# Minibinder edits against a C-methyltransferase domain-containing protein

The target was a C-methyltransferase domain-containing protein from Candidatus Melainabacteria, possibly a single domain of it.

Target sequence: MYKTKEEILDYLRKTGFQKRLDKLIKKYKGQKVIIYGGGGIFFETILENYDLSGFNIIGLSDIRFKDNEEYKGFKTFAPASIKAQNPDVVLIATLESAIIEDYFEDELFPEHGKFKYEPFVQTSFIELIKALF

Starting binder, 77 residues: PTRGEVERQLEEVDELVRTAPIARKIRRESLGVVGMLEAMLAANPNSPAIDERVFTVIQRLRAEVREHDRPYRAFKQ

This is the structural model for those sequences.
């Protein structure tokens, strides 16, 4: 698991994150975005090294956040309040995004309603299986 | 590695993938890899080169699953 900003940035560069980011910005142009994982080093690394101004980010969420505070210039929301903000999508900016997806489906959605989500970096086992070829 | 050792290791990692406390997406992807390895061995019954490659991927898959082997509840602390 990556532990430093340098390791995370190296990973993002090697996996072509800029191309993924460009596609996401185009896909969600003009739409309301909340970033989940906004309190973590993964998002911080992205924010410091990439231009997110193409998104309409209405706020950040994280398990550690409370409603209507501020973090890094963004309004914050507790996870329980995400649905009420009517985001068009929640982008997941964490290293373990698959765990967050399960958390959304198992914990948040039953109590607070469903919302669309998509991870910044998709899970892929392609590098793992390259030894076969 | 021998084909027998590779097959034994594949059974062990399949059990790990099915029982580990990992996210559903990780489990699904990992089971897909196990299926691919099984197909590779079946299609190449007498290939030490394929045995070696499959063995390598088994070790990588085991390591990958262990990186995700954290209970969902531990995340929420």
């Amino acid at each position: 698991m990556y532990k430093t900003k340098e390791e995370i940035l190296d990973y993002l560069r090697k996996t072509g994150f800029q191309k993924r980011l460009d596609k996401l910005i185009k896909k969600y142009k003009g739409q309301k975005v909340i970033i989940y994982g906004g309190g973590g080093i993964f998002f911080e690394t992205i924010l410091e090294n990439y231009d997110l101004s193409g998104f309409n980010i209405i706020g950040l969420s994280d398990i550690r956040f409370k409603d209507n505070e501020e973090y890094k210039g963004f309004k914050t929301f507790a996870p329980a309040s995400i649905k009420a903000q009517n985001p068009d999508v929640v982008l997941i900016a964490t290293l373990e995004s698959a765990i967050i997806e399960d958390y959304f489906e198992d914990e948040l959605f039953p109590e607070h309603g469903k919302f669309k989500y998509e991870p910044f970096v998709q899970t892929s086992f392609i590098e793992l299986i390259k030894a076969l070829f | 590695p021998t084909r027998g050792e590779v097959e034994r290791q594949l059974e062990e990692v399949d059990e790990l993938v099915r029982t580990a406390p990992i996210a559903r997406k990780i489990r699904r992807e990992s089971l897909g890899v196990v299926g691919m390895l099984e197909a590779m061995l079946a299609a190449n019954p007498n290939s030490p080169a394929i045995d070696e490659r499959v063995f390598t991927v088994i070790q990588r898959l085991r390591a990958e699953v262990r990186e995700h082997d954290r209970p969902y509840r531990a995340f929420k602390q």

The site comprised an acidic helix spanning target Ala98 to Glu107, the largely hydrophobic stretch from Gln122 to Phe133, and nearby Met1 and Glu96. Binder helices 2 and 3 faced it. All structures and changes in binding described here were computed, and none was measured. Each mutant was built on, and compared with, the best binder so far, called the incumbent.

## The binder helices and the target's C-terminal end

R53Y/H68E altered both ends of helix 3's contact face. Binder Arg53 had lain against target Ala131 and Leu132, hydrogen bonding to the Leu132 backbone, while binder His68 had hydrogen bonded to target Glu96. The mutant was a far poorer predicted binder, with no reliable placement. Glutamate facing Glu96 may have been repulsive, though the tyrosine could also have contributed.

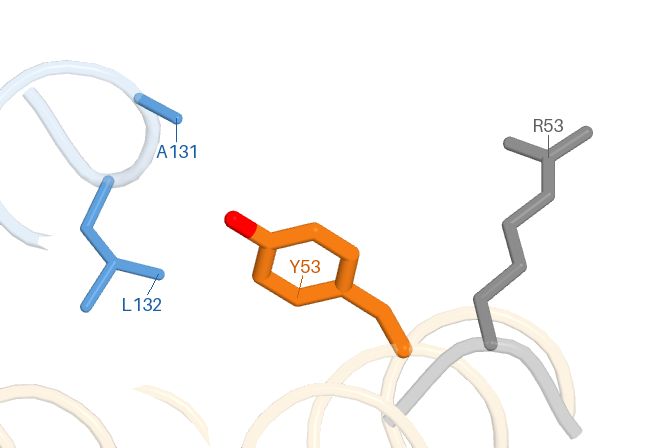
R53Y beside target Ala131 and Leu132, with the old side chain gray, the new one orange and target residues blue. In every panel, a dashed line is a polar contact in that particular model; the text counts only contacts that most of the models share.

M36W/E67L replaced binder Met36, which rested on target Ile129 and Leu132, and Glu67, which grazed target Met1 and Glu96. A much poorer predicted binder resulted, and its position was uncertain. The rigid indole may have been too bulky for space that a flexible methionine had occupied.

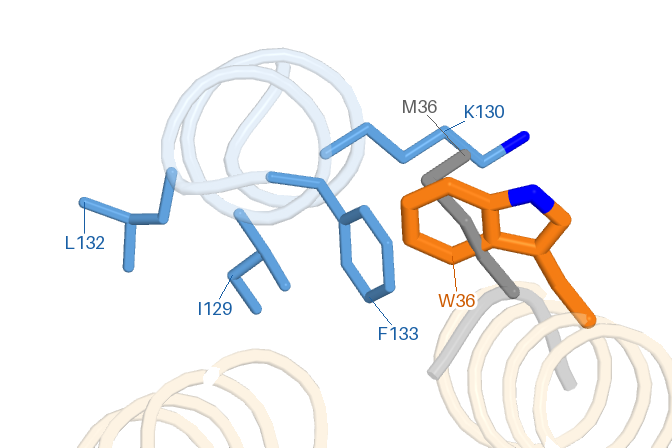
M36W with target Ile129, Leu132 and Phe133.

In L61M/E67R/Y72R, binder Leu61 had contacted target Phe125 and Leu128, Glu67 had been peripheral, and Tyr72 had covered target Ile99. This was a far poorer predicted binder, without a dependable bound structure. Disturbing both hydrophobic patches at once was a plausible cause.

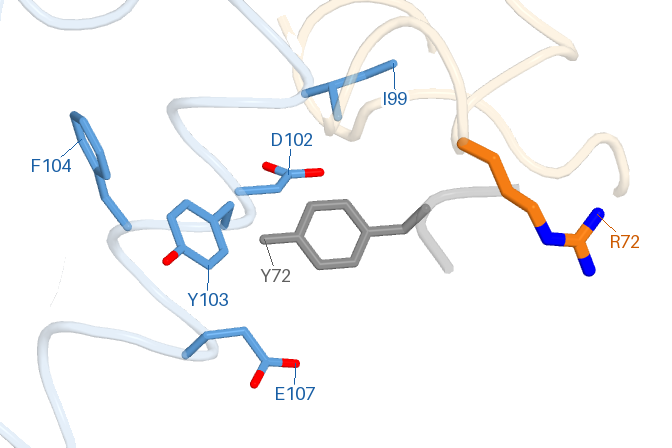
Y72R overlaid on the incumbent's pose, near target Ile99, Asp102 and Tyr103.

E29F/R60K changed binder Glu29, on target Phe125, and Arg60, on target Leu128. It too proved a far poorer predicted binder. Phe29 reached target Phe125 and Ile129, and Lys60 moved to Ala131. However, binder Val33 lost both Phe125 and Ile129, and Met36 lost Ile129, suggesting that the new ring displaced existing packing.

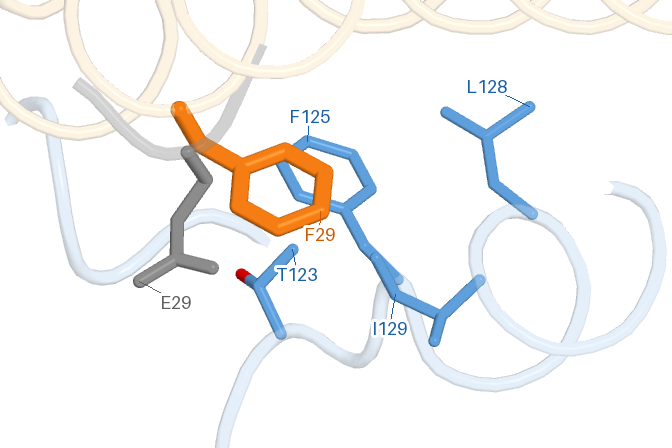
E29F among target Thr123, Phe125, Leu128 and Ile129.

## The acidic helix and its surroundings

R24K/I26M/Y72H involved binder Arg24, which formed salt bridges with target Asp102 and Asp106 and a backbone hydrogen bond to Asp102. Binder Ile26 and Tyr72 had touched target Ala98 and Ile99, respectively. The mutant was a much poorer predicted binder and could not be docked with confidence. Lysine kept the charge but perhaps spanned the aspartates less well than arginine's broad guanidinium group.

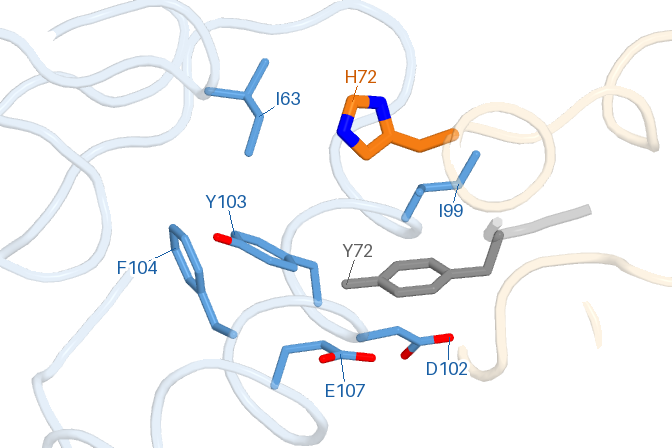
Y72H overlaid on the incumbent's pose, near target Ile99, Asp102 and Tyr103.

M36I/P71A/K76R edited binder Met36, on target Ile129 and Leu132, Pro71, which had no persistent partner, and Lys76, which brushed target Tyr103 and Glu107. It was a better predicted binder and became the incumbent. Ile36 touched its partners only lightly, but Ala71 met target Glu96, Arg76 formed a salt bridge with Glu107, and binder Phe75 gained Tyr103. Removing proline may have regularized helix 3, although no edit was tested alone.

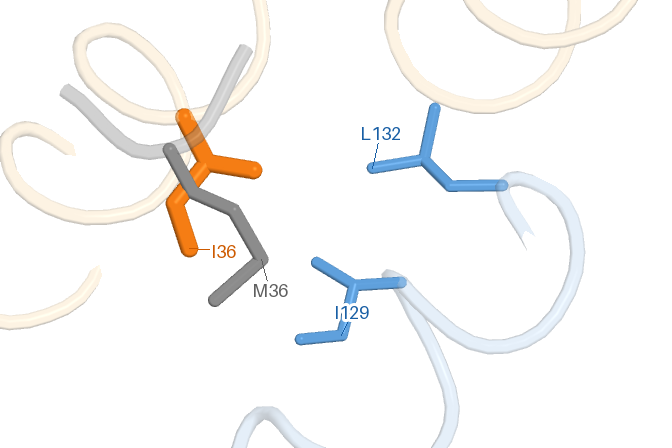
M36I beside target Ile129 and Leu132.

E29Q/E64K removed the negative charges of binder Glu29, against target Phe125, and Glu64, against target Leu128. The outcome was a far poorer predicted binder with no trustworthy pose. Neither glutamate had formed a salt bridge with the target, so the contacts offered little explanation.

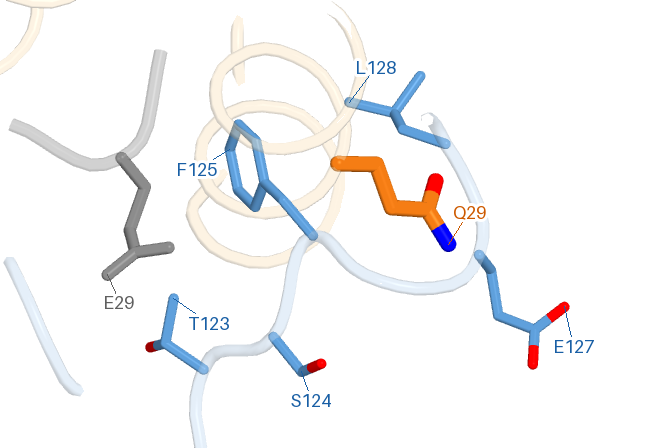
E29Q overlaid on the incumbent's pose, near target Ser124, Phe125 and Leu128.

R24H/I26Q returned to binder Arg24, paired with target Asp102 and Asp106, and Ile26, on target Ala98. This mutant was also a far poorer predicted binder, and its placement was unresolved. Short, mostly neutral histidine probably could not sustain the salt bridges, while glutamine made a nonpolar contact polar.

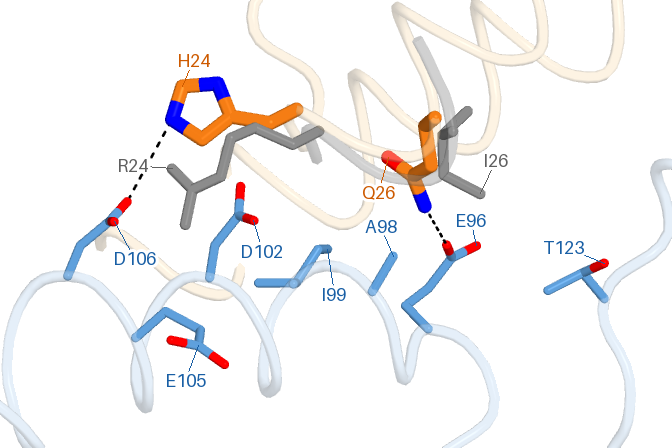
R24H/I26Q with target Ala98, Asp102 and Asp106.

A23Q/E67R/Y72P changed binder Ala23, a loop residue against target Ala98 and Ile99, Glu67, barely touching target Met1, and Tyr72, on Ile99. It gave a much poorer predicted binder that lacked a credible docked structure. Glutamine may have crowded the loop, and proline, which has no backbone NH, may have distorted helix 3.

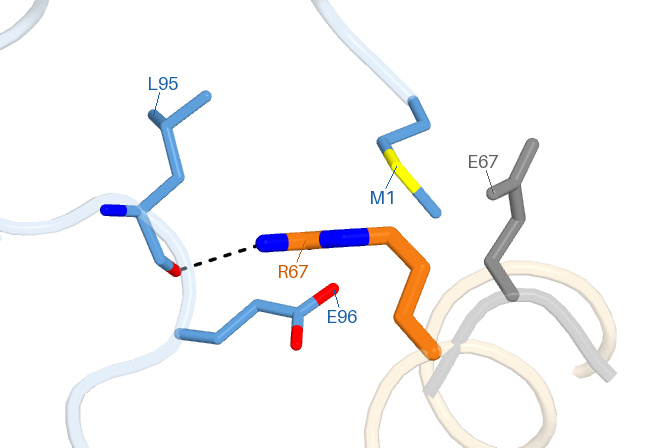
E67R near target Met1, Leu95 and Glu96.

## The flanks of target Phe125

Before I26V/R60Y/E67D, binder Ile26 had touched target Ala98, Arg60 had lain along Leu128, and Glu67 had skimmed Met1. The mutant was a far poorer predicted binder. Val26 switched to target Phe125, while Tyr60 and Asp67 found no lasting partners. Binder Val33 lost target Phe125 and Ile129, and Leu37 lost Leu132, suggesting that helix 2 had loosened.

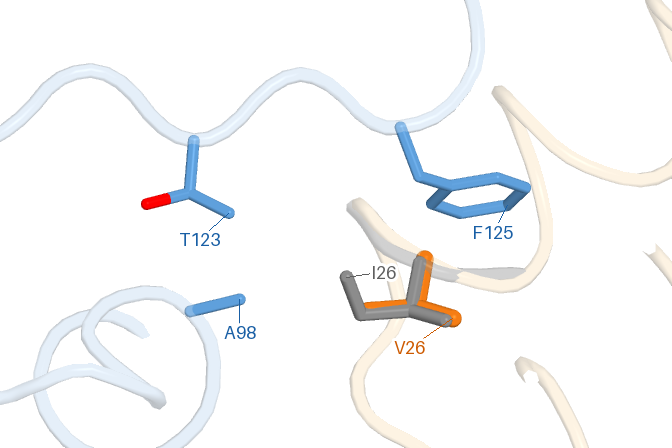
I26V with target Ala98, Thr123 and Phe125.

R53L/E67D shortened binder Arg53, which packed and hydrogen bonded at target Leu132, and the marginal Glu67. A far poorer predicted binder emerged. Neither new side chain held onto the target, and target Phe125 exchanged its contact with binder Val33 for one with Glu64. Leucine probably lacked the reach and polar tip suited to the target's chain end.

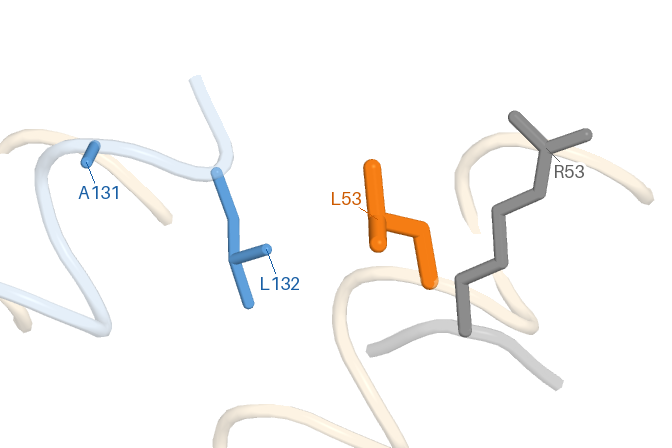
R53L near target Ala131 and Leu132.

K25E/E29L reversed the charge of binder Lys25, which contacted target Ala98 and Thr123 and formed a salt bridge with Glu101, and replaced Glu29 on target Phe125. This was a much poorer predicted binder. Glu25 only grazed Ala98, probably repelled by Glu101, and the binder shifted. Leu29 touched target Phe125 and Ile129 while binder Val33 lost Phe125, echoing the Phe29 mutant.

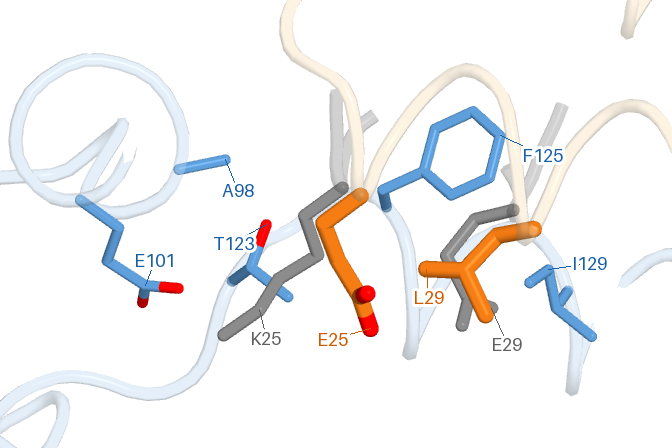
K25E/E29L with target Ala98, Glu101, Phe125 and Ile129.

E64D/Y72I/F75E altered binder Glu64, on target Leu128, Tyr72, on Ile99, and Phe75, on Ile99, Ile100 and Tyr103. The combination made a far poorer predicted binder. Asp64 scarcely reached Leu128, Ile72 and Glu75 retained only Ile99, and binder Arg76 lost its salt bridge. A carboxylate was likely a poor substitute for a ring on this nonpolar patch.

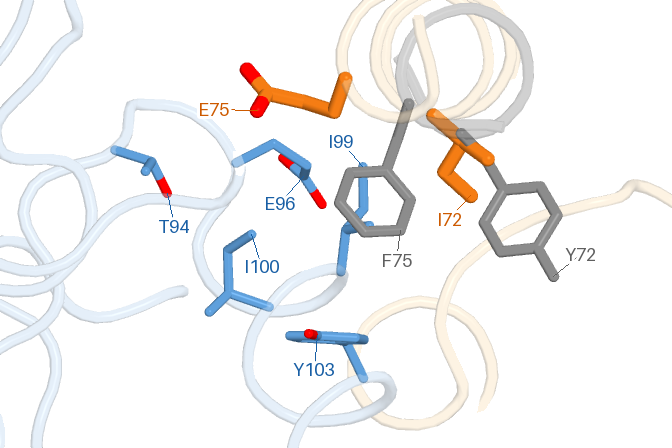
Y72I/F75E with target Ile99, Ile100 and Tyr103.

S30A/E64K changed binder Ser30, in faint contact with target Phe125, and Glu64, on target Leu128. The mutant was a better predicted binder and was carried forward. Ala30 and Lys64 both settled against Phe125, and binder Glu29 gained a hydrogen bond to that residue's backbone. Alanine's methyl and lysine's long methylene chain plausibly suited the ring. Because E64K had also appeared in a much poorer mutant, its effect may have depended on having Glu29 or Ala30.

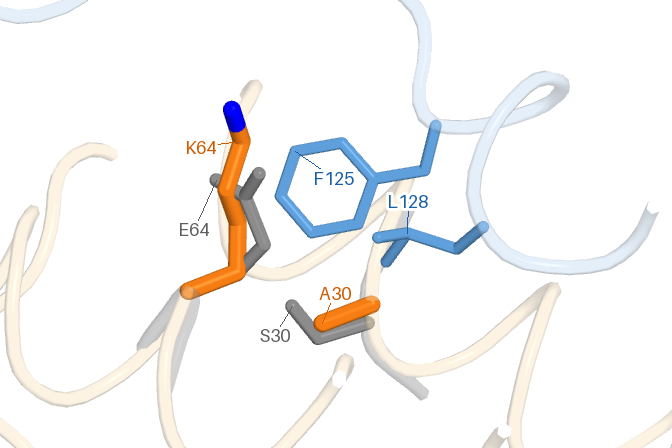
S30A/E64K beside target Phe125 and Leu128.

## The span from target Leu132 to Glu107

V57A/R76Q trimmed binder Val57, on target Leu128 and Leu132, and neutralized Arg76, paired with target Glu107. It was a poorer predicted binder. Ala57 hardly touched Leu132, Gln76 had no regular partner, and binder Glu29 lost its hydrogen bond. Reduced packing and the missing salt bridge could each have contributed.

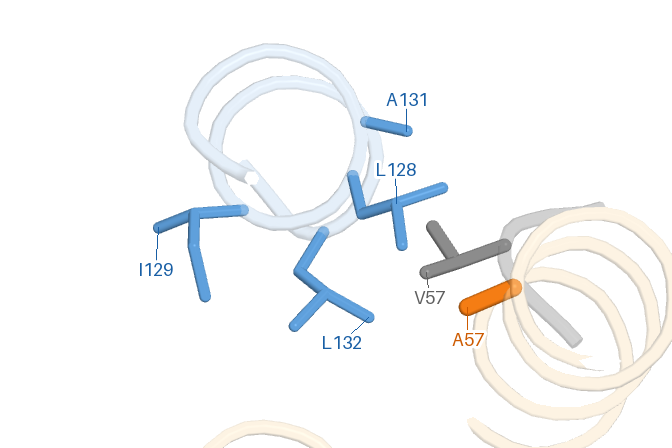
V57A among target Leu128, Ile129, Ala131 and Leu132.

R53K/H68Q exchanged binder Arg53 and His68, hydrogen bonded to the target's Leu132 backbone and Glu96, respectively. The mutant was a comparable predicted binder, and the incumbent stayed. Gln68 preserved the bond to Glu96, whereas Lys53 lay against target Ala131 and Leu132 without one. A long, basic side chain thus seemed sufficient at position 53.

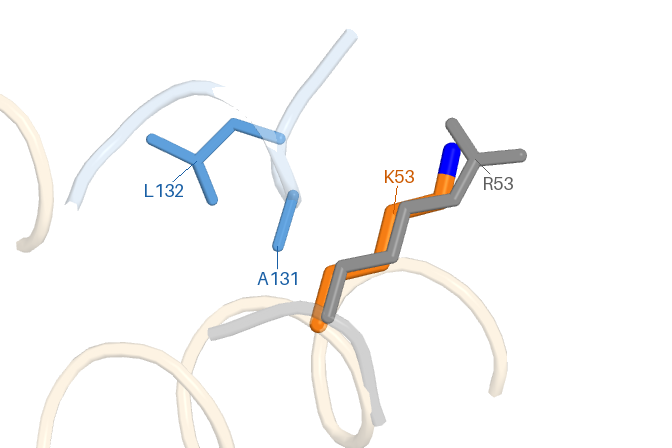
R53K beside target Ala131 and Leu132.

R53M/L61E/E67Y replaced binder Arg53, on target Leu132, Leu61, on Phe125 and Leu128, and Glu67, by then resting on Met1. The result was a far poorer predicted binder with no convincing orientation. Burying a charge at position 61 was a likely liability, and methionine also removed the charge at 53.

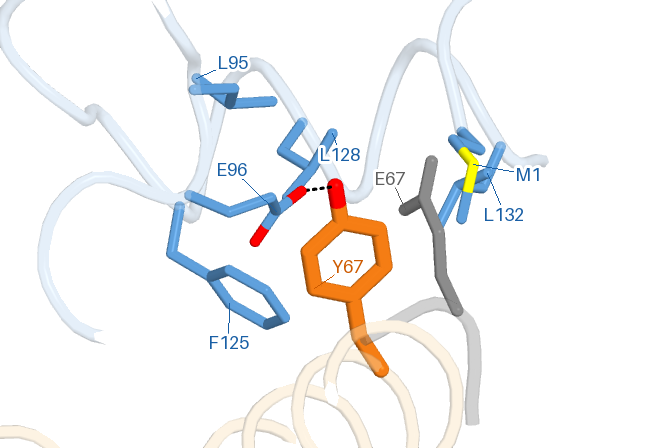
E67Y near target Met1, Leu95 and Glu96.

L37I/D69E made conservative changes at binder Leu37, on target Leu132, and Asp69, which had no sustained target contact. A better predicted binder resulted and took over as incumbent. Ile37 kept Leu132, binder Ile36 gained target Leu132 and Phe133, and Ile26 gained Thr123, although Glu67 left Met1. Branching at 37 may have reseated helix 2. Glu69 remained unengaged, but might have helped through glutamate's greater helix propensity.

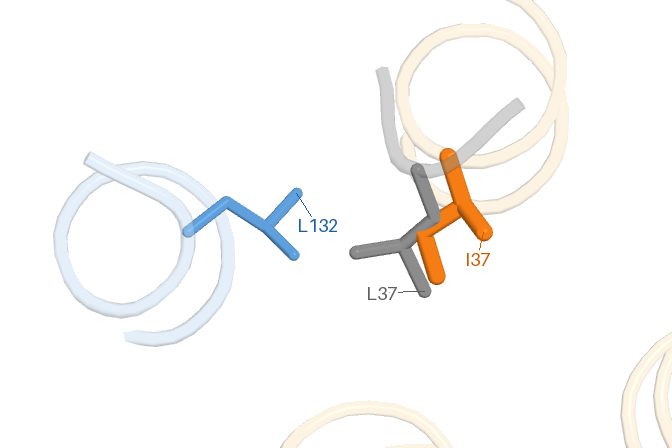
L37I beside target Leu132.

K64I/F75L/R76H edited binder Lys64, on target Phe125, Phe75, on Ile99, Ile100 and Tyr103, and Arg76, paired with Glu107. This was a poorer predicted binder and was not retained. Ile64 still met Phe125, but Leu75 kept only Ile99, which His76 merely brushed. The loss probably arose from reduced coverage of the acidic helix.

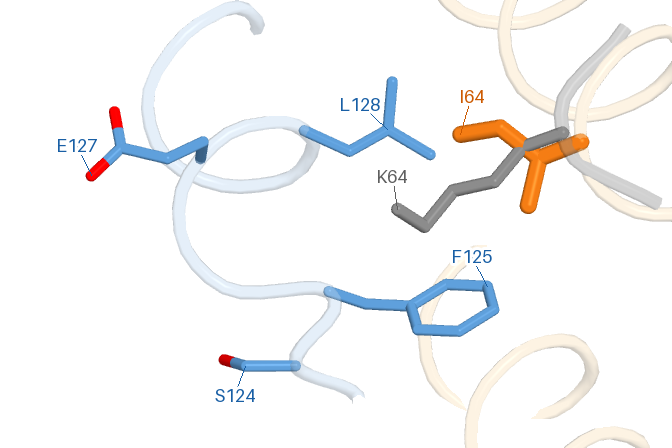
K64I with target Ser124, Phe125 and Leu128.

## The whole interface

The best design carried S30A/M36I/L37I/E64K/D69E/P71A/K76R. It was a far better predicted binder than the starting design, with a confidently modelled interface.

Its sequence: PTRGEVERQLEEVDELVRTAPIARKIRREALGVVGIIEAMLAANPNSPAIDERVFTVIQRLRAKVREHERAYRAFRQ

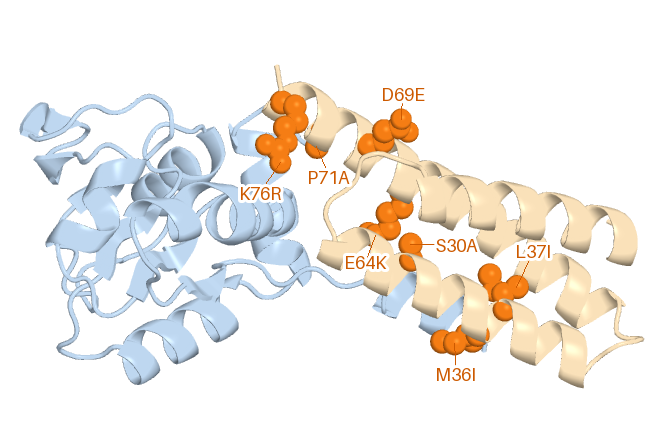
The final complex, with the target pale blue, the binder pale orange and side chains that differ from the start as orange spheres.

## What the target wants from a binder

Since edits always came in groups, preferences at single positions remain inferences. The predictions favor compact nonpolar side chains over target Phe125, Leu128, Ile129, Leu132 and Phe133, supplied by binder Ala30, Val33, Ile36, Ile37, Met40, Val57 and Leu61. At the margins, they favor Glu29 and Lys64 beside target Phe125, Arg60 along Leu128, and arginine or lysine at binder position 53.

On the acidic helix, they favor basic partners: binder Arg24 for target Asp102 and Asp106, Lys25 for Glu101, and Arg76 for Glu107. Its nonpolar patch, target Ala98, Ile99, Ile100 and Tyr103, suits binder Ala23, Ile26 and the aromatic Tyr72 and Phe75. Near target Glu96, alanine fits at binder position 71, and histidine or glutamine can donate a hydrogen bond from 68.

The predictions argue against acidic residues at binder positions 25, 61, 68 and 75, hydrophobic replacements at 29 and 53, a large ring at 36, proline at 72, and giving up arginine at 24 or 76.